Fitting a nanobody to a fungal bromodomain

A site that mixes oily side chains with polar amides and exposed backbone poses a chemical problem: a binder must cover the nonpolar surface without leaving buried polar groups short of hydrogen bonds. Here that site belonged to a bromodomain-containing protein from Favolaschia claudopus.

The target sequence, possibly one domain of the protein: MDMGQWLFCSATILKLKKQNFAYPFLRPVDYVMLCLPQYPSIVRNPMDLSTIERKLESSNPEHLDSNPDHPRYLNVDEYIADVRLMVNNCLLFNGPENPVSGMAKRLEEAFDEEIKNIPAPGEVWRWSNCCSGSCSLTL

The starting nanobody: QVQLAESGGGLVQPGGSLRLSCSASGGRFEIFYMGWYRQAPGKQRELVASIFLKGKPETNYADSVKGRFTISRDNVEKRVYLEMNNLKPEDTAVYYCNALVGIVSYWGQGTQVTVSS

Computed backbone of the complex, before any changes:
Amino acid sequence: MDMGQWLFCSATILKLKKQNFAYPFLRPVDYVMLCLPQYPSIVRNPMDLSTIERKLESSNPEHLDSNPDHPRYLNVDEYIADVRLMVNNCLLFNGPENPVSGMAKRLEEAFDEEIKNIPAPGEVWRWSNCCSGSCSLTL
Amino acid sequence: QVQLAESGGGLVQPGGSLRLSCSASGGRFEIFYMGWYRQAPGKQRELVASIFLKGKPETNYADSVKGRFTISRDNVEKRVYLEMNNLKPEDTAVYYCNALVGIVSYWGQGTQVTVSS
Repeated sequence: MDMGQWLFCSATILKLKKQNFAYPFLRPVDYVMLCLPQYPSIVRNPMDLSTIERKLESSNPEHLDSNPDHPRYLNVDEYIADVRLMVNNCLLFNGPENPVSGMAKRLEEAFDEEIKNIPAPGEVWRWSNCCSGSCSLTL
Repeated sequence: QVQLAESGGGLVQPGGSLRLSCSASGGRFEIFYMGWYRQAPGKQRELVASIFLKGKPETNYADSVKGRFTISRDNVEKRVYLEMNNLKPEDTAVYYCNALVGIVSYWGQGTQVTVSS
């Protein structure tokens, strides 16, 4: 994942977290507190926005996390797969008629719209996106 | 363990107004993502309005109710309200209060709203 792609993916996650439909996905599912003892047997690979954000932090091309025990993204496809996993986990556990699954679909639609503009490898992310107030870059 | 009870439904003429109330018990009300849903006969339950408190109340409305309906909450009394103005026949449905805690939804029993001349 190069710097332009990393900046784009990080900004996308920050945009998603601000949306009302992101609420169920902001943190890992606490199945003990929520009294969902079957959750870990149904959802074998949990994922949430905070975990994606932490993996992105470890993936900064200028400050790669040197700890081999800290997962990171090698490329954009791994990042996209985690967003898909998060959405699919919700659909799997809750079923398509649950309002939470409706929120997951809304989140995926917003994500799909954002990633239409994802930079190709080596492409510079445009400064106009930064200057228009949609940018939260740490250059 | 979260329990919700709706009230304020009834029969009203087109152009009329109603105020729905939802009382909540159990859990920490101030952290709940609260909403109103409705279900007309033969249709799926749809979101009407939602409210979440992150310092300031953040609200969301279905396009069909924007400018006519207002959601609000009282964290002291543990209540959520739906002020419904300029009611139309297509607003006829059972209205449900919802509390979302993480991925878990809690529902009230529903209150009937009928808009008929």

All structures and outcomes were computed predictions, and binding was never measured. Numbering is sequential along each chain rather than by an antibody scheme. Residues belong to the nanobody, whose binding loops are CDR1, CDR2 and CDR3, unless marked as the target's.

The starting design served as the current lead, and the first variant made from it was Y33→Q + F52→L + E58→Y + L100→G. Y33 in CDR1 had rested against target N20, Y23 and M103. In CDR2, F52 had touched target Y23 and E58 had grazed target N20, while L100 in CDR3 had contacted target Y23, V100 and M103. This variant was expected to be a far weaker binder. It had no reliable pose, and no single mutation could be blamed.

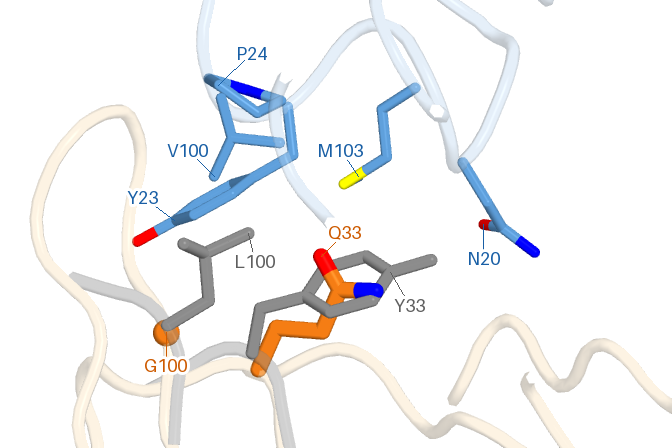
Y33→Q and L100→G on the earlier pose near target Y23 and M103, with old side chains gray, new ones orange and target residues blue. Only one of the repeated predictions is pictured each time, with dashes for its possible hydrogen bonds; the discussion ignores those that don't recur across predictions.

Y33→N alone replaced the ring lying against target N20, Y23 and M103 with a short amide. A far weaker binder was expected. The nanobody could no longer be placed confidently, suggesting that the tyrosine's broad surface helped seat it.

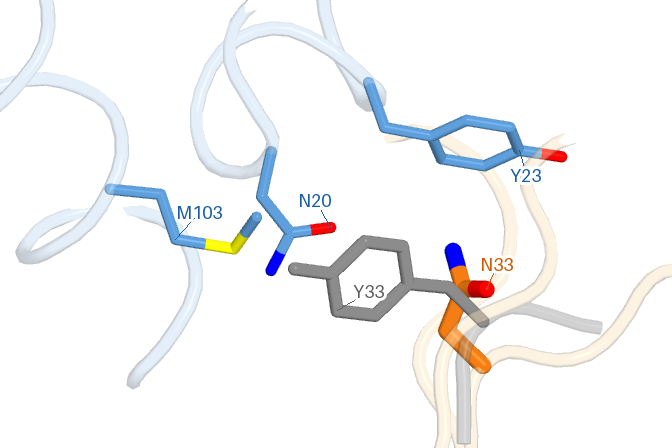
Y33→N beside target N20, Y23 and M103.

L100→A + V104→P altered two CDR3 residues, the leucine touching target Y23, V100 and M103 and the valine touching target L34 and L36. The result was expected to bind far more weakly, with no dependable pose. Lost nonpolar surface or proline's constraint on the backbone could have been responsible.

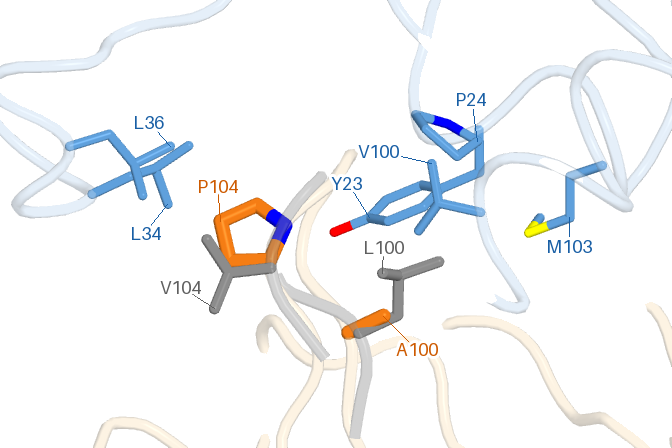
L100→A and V104→P on the earlier pose, with target Y23, L34, L36, V100 and M103.

Y33→L + E58→Y changed the tyrosine on target N20, Y23 and M103 and the glutamate brushing target N20. The prediction was for a far weaker binder, and its placement was uncertain. Leucine may have been a poor substitute for a flat ring, although its effect was not isolated.

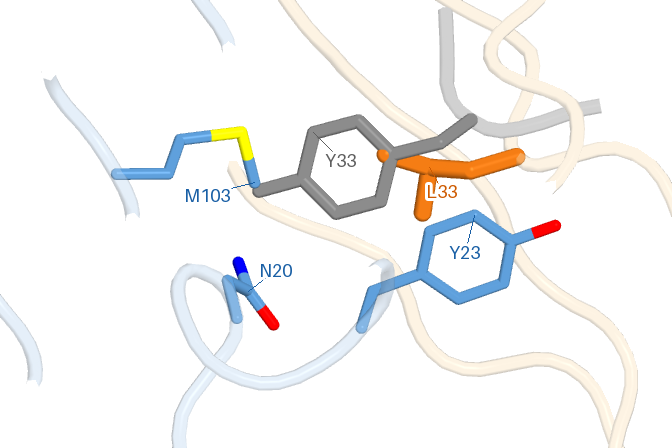
Y33→L near target N20, Y23 and M103.

S105→A removed a hydroxyl from a CDR3 residue that only skimmed target N98 and V100. The variant was expected to be a stronger binder and became the current lead. A105 settled against target P99, while I103 gained a backbone hydrogen bond to target N94 and lost contact with target L36. A methyl group probably suited the nonpolar proline ring better.

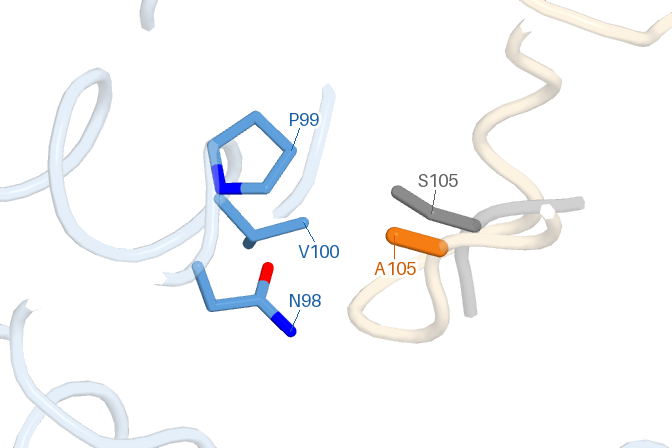
S105→A beside target N98, P99 and V100.

Y33→H put a smaller aromatic ring where tyrosine met target N20, Y23 and M103. Compared with the current lead, a weaker binder was expected. Histidine kept only target Y23, and L100 lost target V100, although I103 regained target L36. The smaller ring apparently preserved a pose but spanned too little surface.

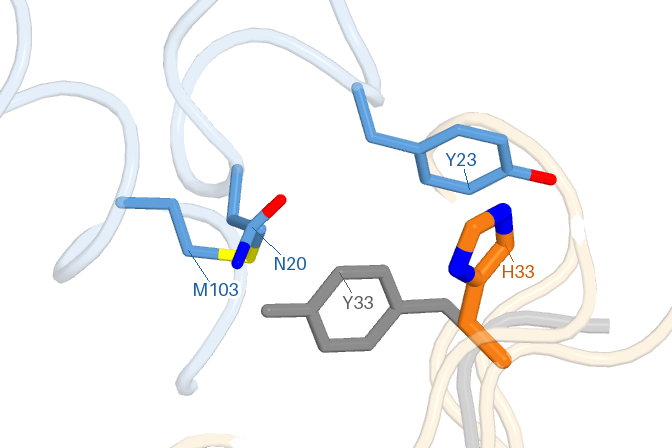
Y33→H with target N20, Y23 and M103.

Y33→Q offered a flexible amide to those same three target residues. It was expected to yield a far weaker binder, and no convincing pose emerged. Taken with asparagine and histidine, this pointed to a preference for a large aromatic side chain.

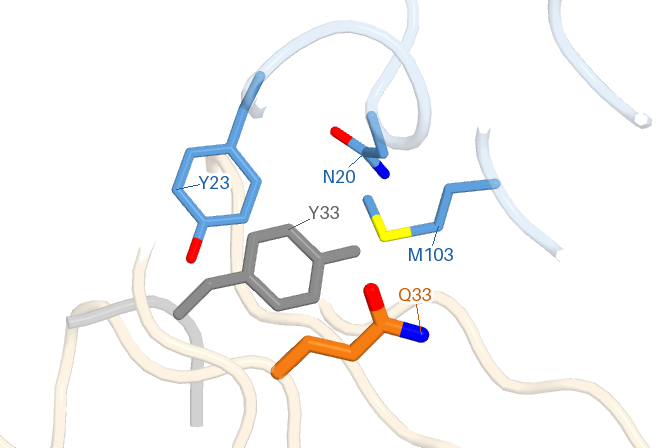
Y33→Q alongside target N20, Y23 and M103.

F52→V + L100→R + V101→M + V104→E changed four nonpolar contacts. F52 had touched target Y23; L100, target Y23, V100 and M103; V101, target L34; and V104, target L34 and L36. Expected binding was far weaker, with the pose unresolved. Burying two charges against oily surfaces was a plausible cause, though the other mutations may have contributed.

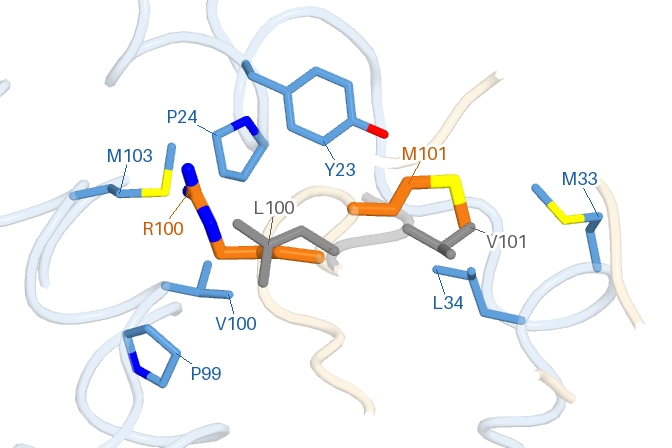
V101→M and L100→R on the earlier pose, near target Y23, L34, V100 and M103.

I31→W + K54→Y + I103→Y + V104→Y placed aromatics in all three loops. The I31 backbone had hydrogen-bonded to target Y23, and K54 had grazed target K17. I103 had sat among target P24, V29, Y39, F93 and V100, with V104 against target L34 and L36. This combination was expected to be a far weaker binder. It could not be positioned reliably, perhaps because the rings crowded spaces suited to smaller residues.

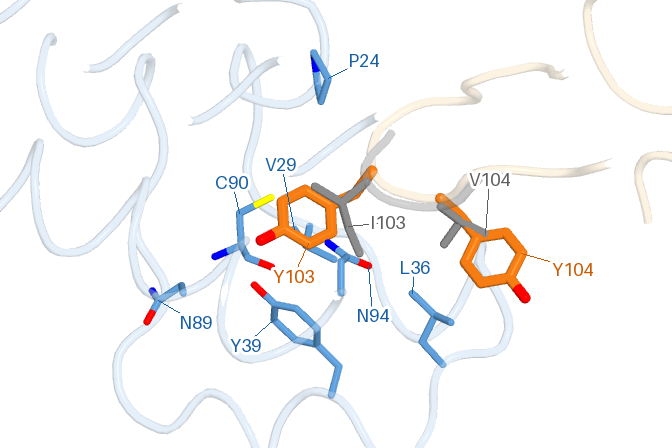
I103→Y and V104→Y among target P24, V29, L36, Y39 and N94.

I103→S shortened the residue nestled among target P24, V29, Y39, F93 and V100, whose backbone bonded to target N94. A far weaker binder was predicted, without a trustworthy pose. Serine could in principle make the same backbone bond, so the isoleucine side chain probably acted as a hydrophobic anchor.

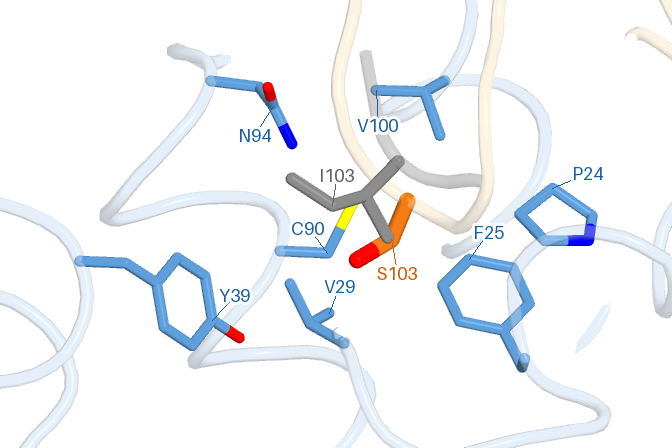
I103→S amid target P24, V29, Y39, N94 and V100.

K54→V + G55→I changed a CDR2 lysine that just reached target K17 and a glycine with no consistent contact. Expected to be a far stronger binder, this variant became the current lead. Both new side chains lay against target Y23, and the pose shifted. Y33 and F52 left that tyrosine, L100 lost its backbone hydrogen bond to it, and E30 formed a hydrogen bond to it. Q1 reached target C35, and F29 reached target M33. Covering the ring with branched nonpolar groups likely helped, but the two mutations were not tested separately.

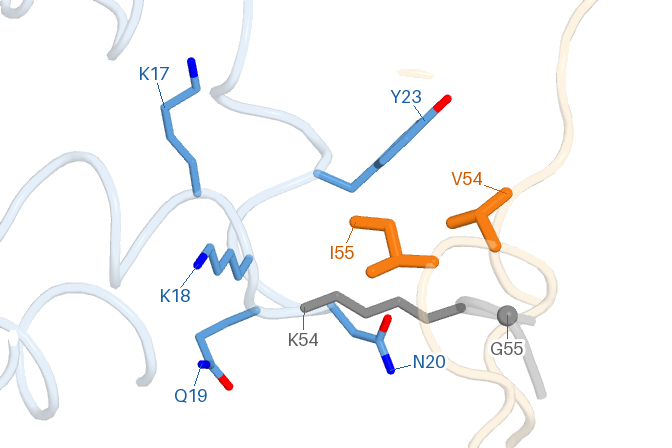
G55→I and K54→V near target K17, N20 and Y23, with the old binder laid onto the new pose.

In F29→G + V54→I + P57→E + G102→Q, the old F29 had touched target M33 and V54 target Y23. P57 had lacked a steady partner, and G102 had only brushed target P24 and V100. The variant was expected to be a stronger binder, and all four mutations passed into the current lead. Q102 hydrogen-bonded to the backbone of target P24, R27, P28 and D30 and pressed against target P24, V29 and L34. I54 kept target Y23, G29 scarcely reached target M33, and E57 found no lasting contact. Elsewhere, R28 met target M33, V101 met target L34, and the I103 backbone bond moved from target N94 to N98. Glutamine's pairing with backbone groups was a plausible source of the gain, though no variant isolated it.

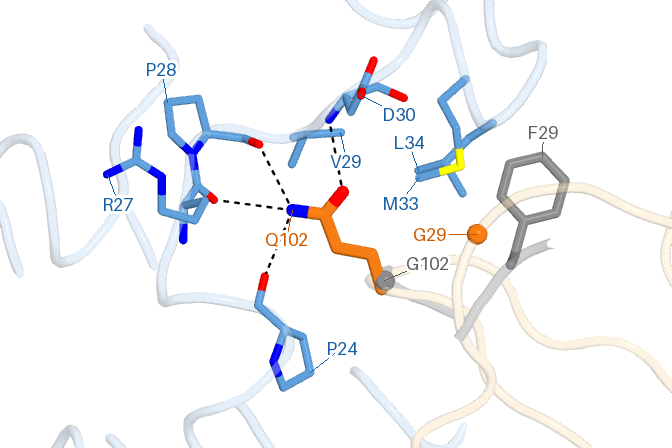
G102→Q and F29→G with target P24, R27, P28, D30 and M33.

F52→Q replaced a ring that now lay on target N20 and M103. The variant was expected to be a comparable binder, so F52 stayed. Q52 touched target N20 and bonded to its backbone, while I55 gained a backbone bond to that residue and I103 one to target N94. These bonds may have offset the losses, as Y33 and L100 left target M103 and Q102 lost its bond to target P24.

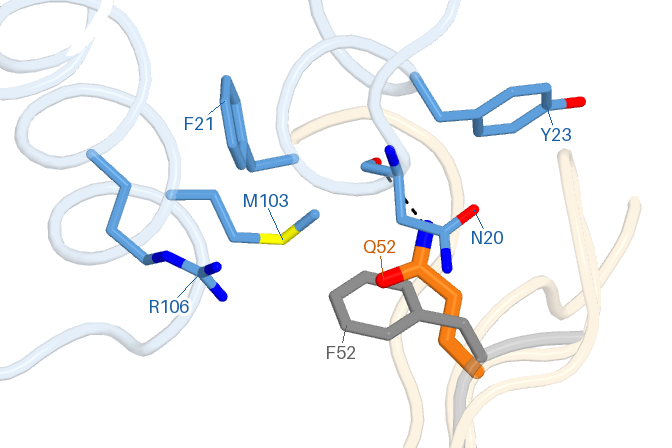
F52→Q beside target N20, F21 and M103.

I55→P put a rigid residue where isoleucine touched target Y23. Predicted binding was about the same, and the current lead was kept. Proline leaned on target N20 instead, apparently trading one contact for another of similar value.

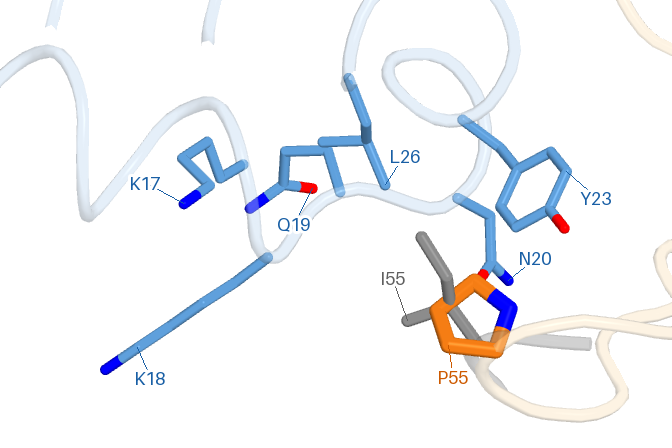
I55→P near target N20 and Y23.

F52→S exchanged the ring on target N20 and M103 for a small polar side chain. This was expected to give a weaker binder. Serine kept only target N20, and Y33, L100 and Q102 suffered the same losses as with glutamine. The I103 bond to target N94 returned, but no new bonds to target N20 formed, which probably left too little compensation.

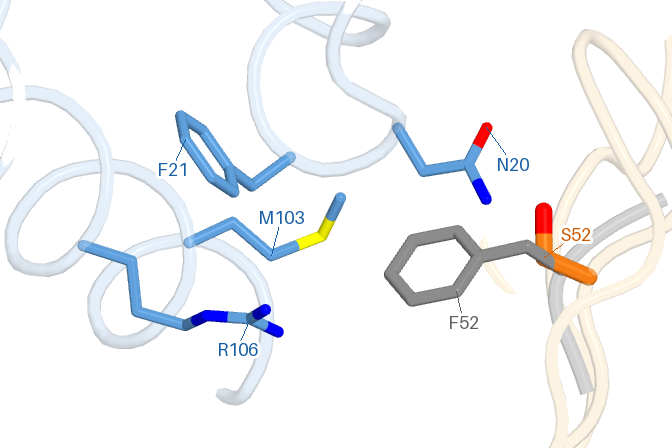
F52→S with target N20, F21 and M103.

F32→R put a charge in CDR1, where phenylalanine contacted target Y23, P24 and M103. A far weaker binder was expected. Arginine touched and hydrogen-bonded to target Y23 but gave up the other two. Y33 also lost target M103, I55 lost target Y23, and Q102 lost its bond to target P24. The added polar contact seemingly could not replace the ring's packing.

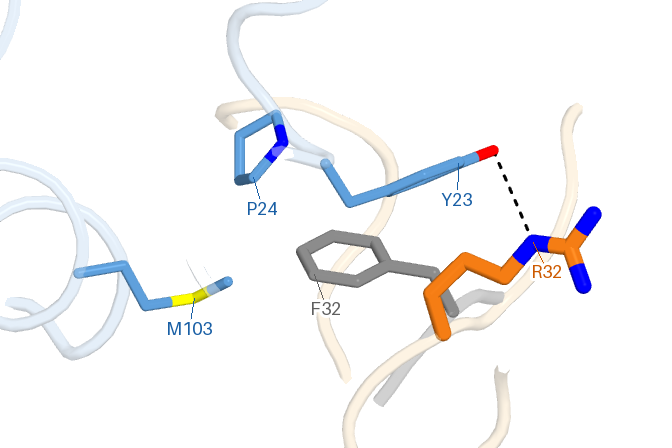
F32→R beside target Y23, P24 and M103.

The best design carried F29→G + K54→I + G55→I + P57→E + G102→Q + S105→A. It had a confidently predicted interface and was expected to be a far stronger binder than the start.

Its sequence: QVQLAESGGGLVQPGGSLRLSCSASGGRGEIFYMGWYRQAPGKQRELVASIFLIIKEETNYADSVKGRFTISRDNVEKRVYLEMNNLKPEDTAVYYCNALVQIVAYWGQGTQVTVSS

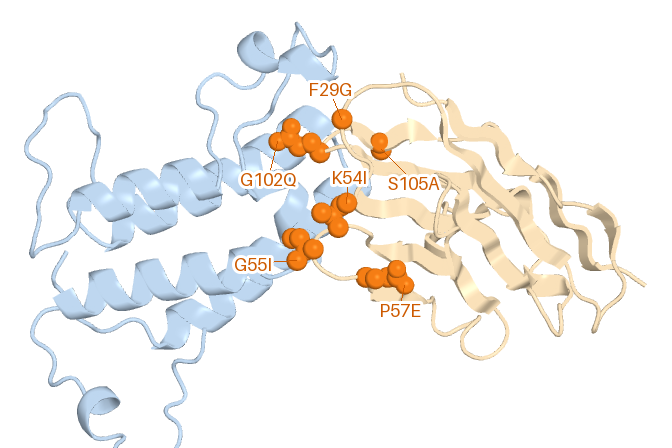
The final complex, with the target pale blue, the binder pale orange and side chains that differ from the start as orange spheres.

The predictions favored a largely nonpolar CDR3, with I103 among target V29, L36, Y39, F93 and V100, L100 on target P99, V100 and M103, and V101 and V104 on target L34. Alongside these, they favored a small alanine at 105 and a design whose Q102 amide reached the target backbone. Framework Y37 and W107 covered target P99.

In the other loops, the preferred pattern was aromatic rings at 32 and 33 near target M103 and branched nonpolar residues at 54 and 55 on target Y23, with proline tolerated at 55. Position 52 accepted phenylalanine or a hydrogen-bonding glutamine. The changes to avoid, by these predictions, were smaller side chains at 33, serine at 52 or 103 and arginine at 32, and, less certainly because they came in combinations, charges, proline or bulky rings at the nonpolar CDR3 contacts.